# Antibody Fv design against addiction module toxin RelE

The target, RelE: MEFKILLGEPDVSNYWSALDKKYDAGTLAGKEKSLFKKILKASNLLATNPRSKSLSTHEIKVLSNKYGFKVFQSYLENKVPSAGRMFWAYGPDKEQITILAIEPHPDMKTKAYARVKLSKFAASKKKK

The starting Fv, with heavy (HC) and light (LC) chains each numbered sequentially: VH: QITLKESGPTLVKPTQTLTLTCTVSGFDLDFFEVHWIRQPPGKALEWLGVIWQNGKKRYNAAFMSRLTITKDNSKNQVVLTMNNMDPVDTATYYCARATRFRGYFSYWGQGTLVTVSS VL: DIQMTQSPSSLSASVGDRVTITCKASQDISYRLAWYQQKPGKAPKLLIYDASRRHTGVPDRFSGSGYGTDFTFTISSLQPEDIATYFCQQIYYPPYTFGQGTKLEIK

Here is the predicted structure of the unmutated complex.
Amino acid sequence: MEFKILLGEPDVSNYWSALDKKYDAGTLAGKEKSLFKKILKASNLLATNPRSKSLSTHEIKVLSNKYGFKVFQSYLENKVPSAGRMFWAYGPDKEQITILAIEPHPDMKTKAYARVKLSKFAASKKKK
Amino acid sequence: QITLKESGPTLVKPTQTLTLTCTVSGFDLDFFEVHWIRQPPGKALEWLGVIWQNGKKRYNAAFMSRLTITKDNSKNQVVLTMNNMDPVDTATYYCARATRFRGYFSYWGQGTLVTVSS
Amino acid sequence: DIQMTQSPSSLSASVGDRVTITCKASQDISYRLAWYQQKPGKAPKLLIYDASRRHTGVPDRFSGSGYGTDFTFTISSLQPEDIATYFCQQIYYPPYTFGQGTKLEIK
Repeated sequence: MEFKILLGEPDVSNYWSALDKKYDAGTLAGKEKSLFKKILKASNLLATNPRSKSLSTHEIKVLSNKYGFKVFQSYLENKVPSAGRMFWAYGPDKEQITILAIEPHPDMKTKAYARVKLSKFAASKKKK
Repeated sequence: QITLKESGPTLVKPTQTLTLTCTVSGFDLDFFEVHWIRQPPGKALEWLGVIWQNGKKRYNAAFMSRLTITKDNSKNQVVLTMNNMDPVDTATYYCARATRFRGYFSYWGQGTLVTVSS
Repeated sequence: DIQMTQSPSSLSASVGDRVTITCKASQDISYRLAWYQQKPGKAPKLLIYDASRRHTGVPDRFSGSGYGTDFTFTISSLQPEDIATYFCQQIYYPPYTFGQGTKLEIK
């Protein structure tokens, strides 16, 4: 099964668009270029196998309780202590995954999720 | 600068096989999918198929019996092969890169007109 | 397959006019609709994505709206350079089908 990867609105979508514009212009460099590729690689794995060992996917119960749906965390890379993280959920439709937050530089001293603020599913902008 | 360019024969005889090459620059085929679309003269665009970044493919069912899409990431090339060409297949053929995550076609090649006639 | 039906098939308008083109999908496609501009001899150019969002560099006079099956594309004040054919496309489910196009001319 392959999932379609969607971006949470507005924050994840805006964050990605800023990187994407620099990539297309050929002006993305250094750590930003490395982060761009890590997000793409992790999202490709997420689309094909959310449970890949490379992603170290697990549910974040405190976020699931706060938001009212199951929230998962996956790492942008493995085998590093301060690896970036992405938070995501299944949906809004079948065979979809929405990336709801990206934390490129998590603070290792605070593994708490209190600062994590999730974006909204794109479908939440339904026309009246 | 992102570019896509279609190349191959412009004249093909009925029953022959068409092979078109899309050469890309400014992005990495390991991360982005490429679509093939055609437009018969004066008519609507027709989506032919896609090859995703992971090498998986999907074809429009109307063409799938005679359509193959392949790629070589090291050469920056995506190749369309269409068997058993017919005069109704006369069209301008485009390759396009979809926007990552959103899937809309923001970058197109210039297109190449392929005429199928005796 | 999801059929996309545009109206009108052709349209003639004056500079400064408000132009409206509609697109109907044969089934619910949510917001997964794009609008493209195509000039003779050129590849299509993306104008609107996700039914209502302008692509980078697209002038404010171009807009889109809709959800589900009924979608509208509007040029608020027609300019001479807007002479083209306009297409909608759904990207909800493959095959990613296009509308038949609306040819826009200046009176």

All structures and binding outcomes here were computed, with no measurements behind them.

## HC loops around target W16 and Y23

Step 1, HC D28L+F101H, was predicted to reduce affinity compared with the starting design, which remained the incumbent. HC F101 had nestled among target I5, L7, W16, L40 and S43. Histidine hydrogen-bonded to S43 but lost L7 and L40, suggesting a poorer fit to this largely hydrophobic pocket. HC L28 also lacked the old backbone hydrogen bond to target Y23.

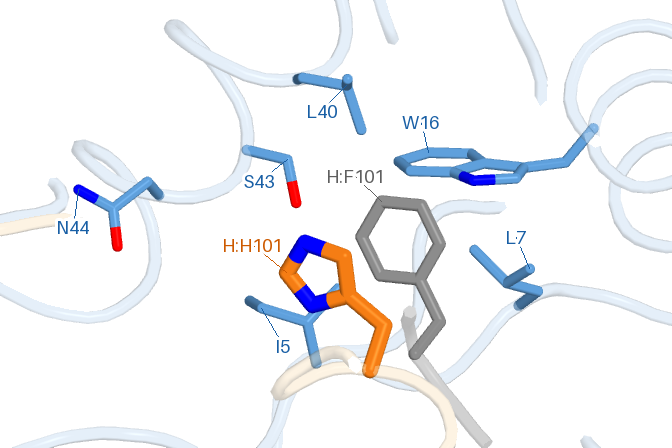
HC F101H, with the old side chain gray, the new one orange, and target residues including I5, L7 and W16 blue. Each close-up shows one of several predicted models, with close polar atoms joined by dashes; the text counts only contacts that most of the models share.

In step 2, the HC R97S+R102Y plus LC R53M variant was modelled as a much weaker binder. The original arginines had made, respectively, a salt bridge to target D24, a hydrogen bond to S13 and a salt bridge to E9. Losing these plausibly hurt, but the variant could not be placed reliably, leaving its contacts unknown.

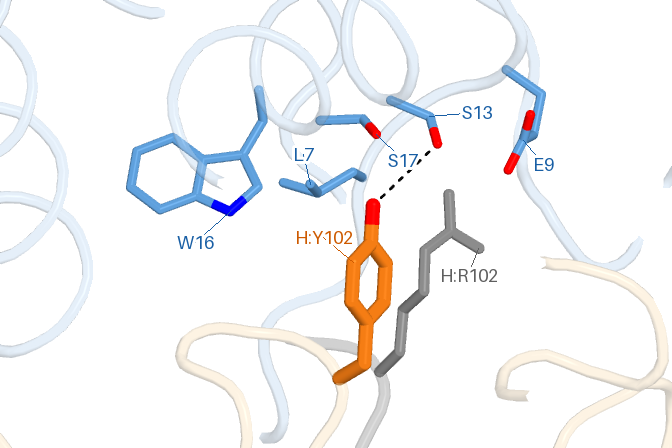
HC R102Y, shown with target S13, W16 and S17.

Introducing HC F27L+R97N plus LC Y31V in step 3 sharply lowered predicted binding. HC L27 still lay against target Y23, but neutral HC N97 gave up the salt bridge to target D24, and LC V31 lost tyrosine's contact with target A122. Both swaps at HC R97 accompanied large setbacks, hinting that its charge mattered, though neither was tested alone.

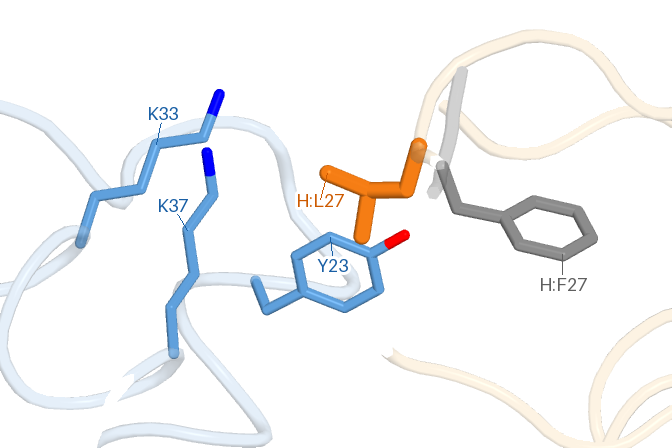
HC F27L near target Y23, K33 and K37, with the old binder overlaid on the new pose.

In step 4, the computed binding of HC G26Y+F31N+F101Y fell far short of the incumbent's. HC Y101 kept only target I5 and W16, perhaps because the pocket accommodated its hydroxyl poorly. HC N31 lost target K37, HC Y26 found no stable partner, and hydrogen bonds from HC Q53 and R100 to target N44 disappeared.

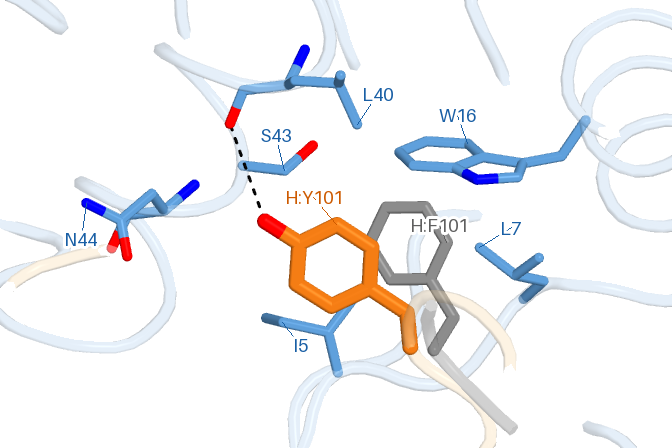
HC F101Y among target I5, L7, W16 and L40.

## The target's C-terminal tail and the helix bearing L40

Step 5 tried LC Y31N+R53K, and predicted binding improved, making this the incumbent. LC K53 preserved the salt bridge to target E9, while LC N31 touched target A123 instead of A122. Nearby, LC S30 met target S124, and LC D28 contacted target K125 and hydrogen-bonded to the K126 backbone. The smaller asparagine may have let the loop settle along this tail.

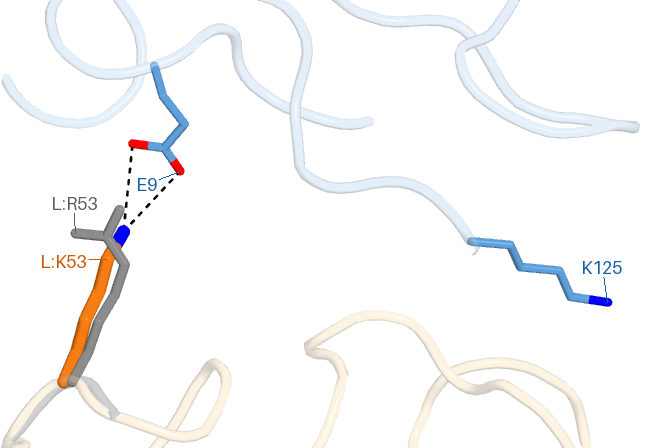
LC R53K with target E9 and K125.

Under HC D30T+F31P plus LC R32K, in step 6, the modelled interaction was strongly disfavoured. HC F31 had covered target K37, L40 and K41, of which proline kept only L40. LC K32 only grazed target L6 and lost arginine's hydrogen bond to the A123 backbone, while HC T30 made no lasting contact. Proline may also have distorted its loop, since neighbouring HC F27 and F32 lost contacts.

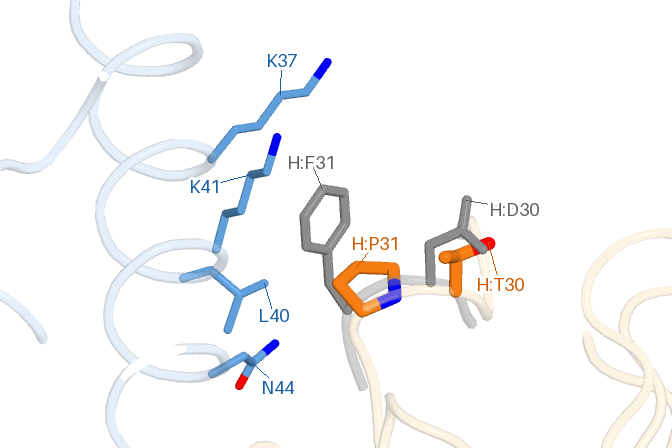
HC D30T+F31P beside target K37, L40, K41 and N44.

Step 7, HC F32Y+G103S plus LC S30N, was predicted to reduce affinity greatly. HC Y32 gained a hydrogen bond to target D20 but lost L40, and HC position 103 remained unengaged. LC N30 bonded to target D93 instead of the A123 and S124 backbone, and other LC contacts with the tail vanished. The new polar contacts apparently could not compensate.

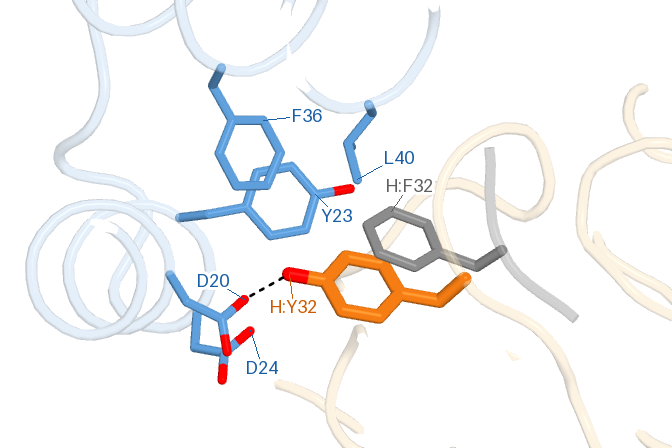
HC F32Y with target D20, Y23, F36 and L40.

Modelled in complex, step 8's HC D28M+F32M plus LC D50N appeared a far weaker binder. HC M32 kept target Y23 and F36 but, like tyrosine, lost L40, suggesting that phenylalanine fitted best. The decline came although HC M28 formed a backbone hydrogen bond to target Y23 and LC N50 removed a negative charge near target E9.

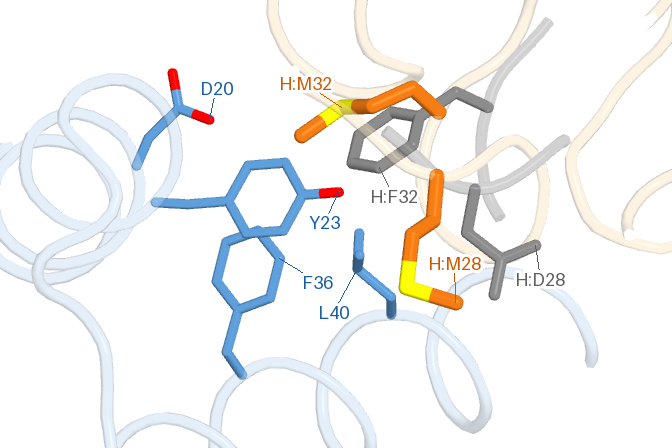
HC D28M+F32M near target Y23, F36 and L40.

## The hydrophobic pocket and its rim

Introducing HC F101M+Y107L plus LC D50S in step 9 lowered expected binding substantially. Flexible HC M101 reached target I39 but let go of I5 and L40. HC L107 lost tyrosine's packing and hydrogen bond with target D24. These losses probably outweighed any relief from removing LC D50's charge beside target E9.

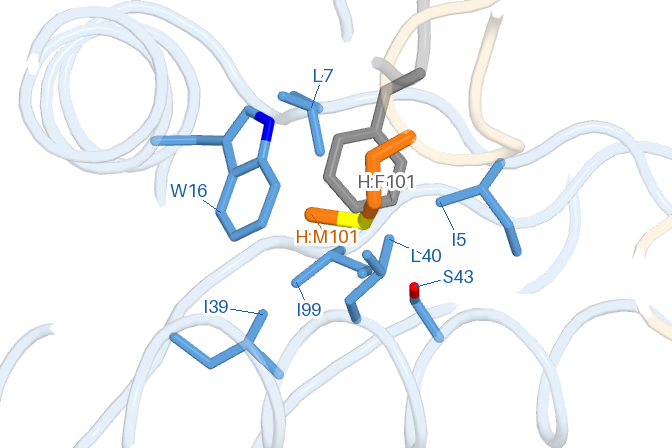
HC F101M among target I5, W16, I39 and L40.

In step 10, HC F101W+R102K plus LC D50N underperformed the incumbent in predicted binding. HC W101 touched the same pocket residues as phenylalanine, and LC N50 again removed the charge near target E9. HC K102, however, lost the hydrogen bond to target S13. Arginine's longer reach may have mattered, or tryptophan may have crowded the pocket.

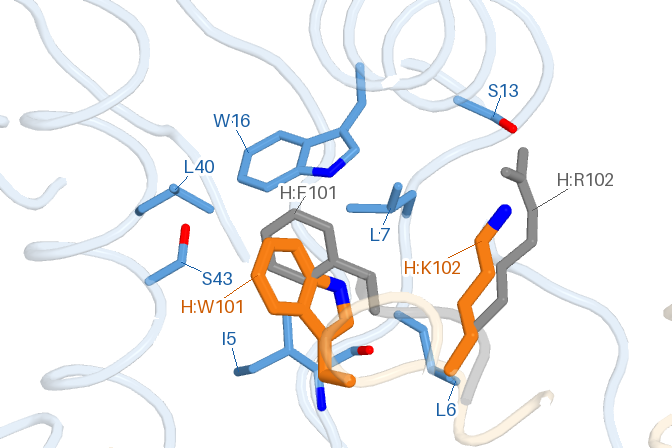
HC F101W+R102K with target L7, S13, W16 and L40.

Step 11 tried HC F31Y plus LC S30Y, and computed binding deteriorated. HC Y31 held target K37 and L40 but not K41. LC Y30 lost serine's hydrogen bonds to the target's tail, and LC D28 and N31 lost their tail contacts too, suggesting that the ring was too bulky there.

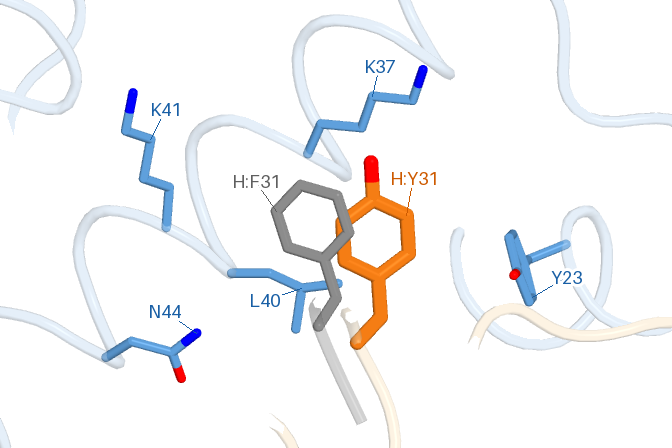
HC F31Y beside target K37, L40 and K41.

With step 12's HC Q53I+R100F plus LC Y96F, the predicted interaction was disfavoured. HC I53 still touched target N44 but could not replace glutamine's hydrogen bond, one possible cause of the decline. HC F100 contacted target I5, S43 and N44, whereas arginine had rested on W16 and L40. LC position 96 had no stable target partner before or after.

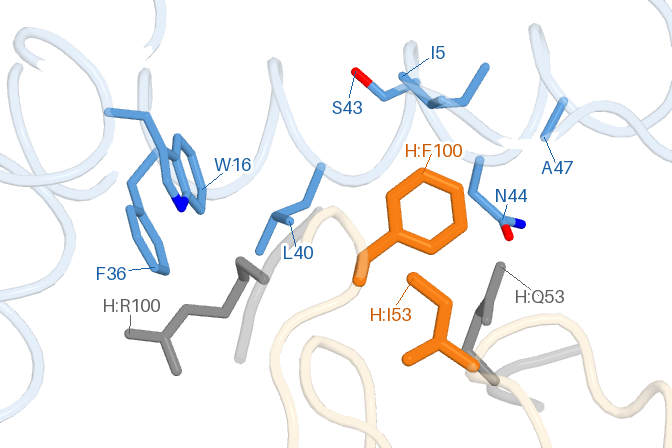
HC Q53I+R100F with target I5, S43 and N44.

Step 13, HC T99D+R100F plus LC I91V, was predicted to enhance affinity and became the incumbent. This time, with HC Q53 retained, HC F100 added target L40 and a backbone hydrogen bond to K4 to its contacts with I5, S43 and N44. HC N54 bonded to target T48, and HC R102 to the target S13 backbone. These gains apparently outweighed placing HC D99 near negatively charged target D20 and losing LC I91's backbone bond to target K4. Given step 12, any benefit of HC R100F seemed to depend on the accompanying swaps.

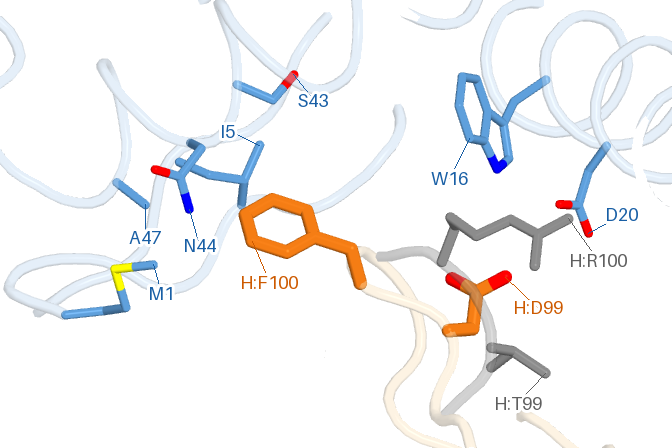
HC T99D+R100F near target I5, D20, S43 and N44.

In step 14, HC D30T+F31L plus LC Y96F was modelled as a stronger binder and took over as incumbent. HC L31 lay against target K37 and K41 rather than K37 and L40, plausibly suiting the lysines' hydrocarbon stems, and HC F100 gained target M1. Neither of the other swapped positions held a target contact, so their contribution was unclear.

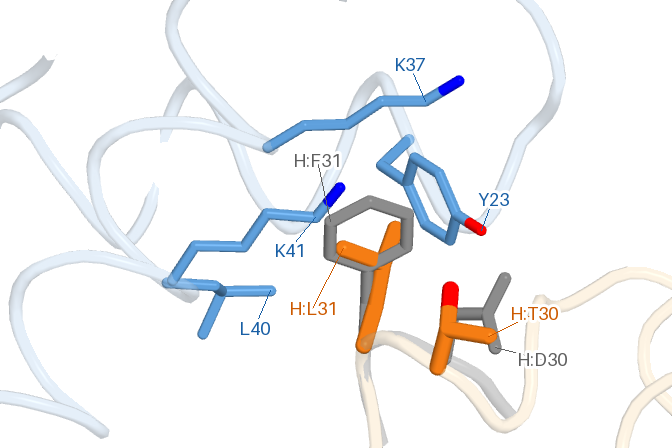
HC D30T+F31L beside target K37, L40 and K41.

## The whole interface

The best design came from step 14 and was predicted to bind far better than the start. It carried HC D30T+F31L+T99D+R100F and LC Y31N+R53K+I91V+Y96F.

Its sequence: VH: QITLKESGPTLVKPTQTLTLTCTVSGFDLTLFEVHWIRQPPGKALEWLGVIWQNGKKRYNAAFMSRLTITKDNSKNQVVLTMNNMDPVDTATYYCARADFFRGYFSYWGQGTLVTVSS VL: DIQMTQSPSSLSASVGDRVTITCKASQDISNRLAWYQQKPGKAPKLLIYDASKRHTGVPDRFSGSGYGTDFTFTISSLQPEDIATYFCQQVYYPPFTFGQGTKLEIK

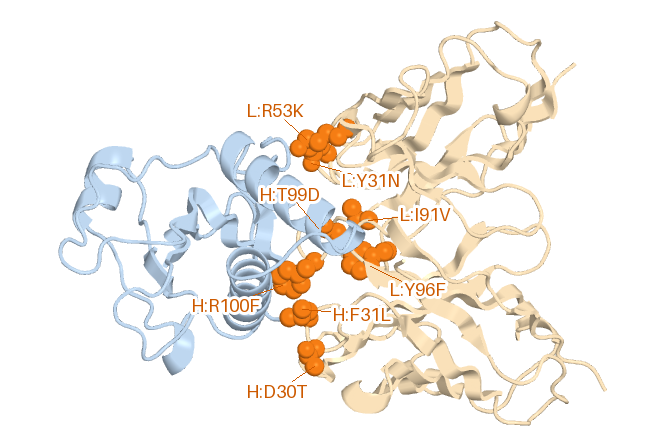
The final complex, with the target pale blue, the binder pale orange and side chains changed from the start as orange spheres.

Because swaps always came in groups, preferences at single positions remained inferences. The predictions favoured a hydrophobic centre: phenylalanines at HC 100 and 101 around target I5 and L40, HC F32 against target Y23, F36 and L40, and HC L31 along target K37 and K41. Around it they favoured polar partners: HC R97 and Y107 for target D24, HC R102 for target S13, HC Q53 beside target N44, and a positive LC 53 for target E9. Small polar residues at LC 30 and 31 suited the target's tail.

The predictions argued against replacing HC F101 or F32, removing HC R97 or R102, putting proline, asparagine or tyrosine at HC 31, and enlarging LC S30.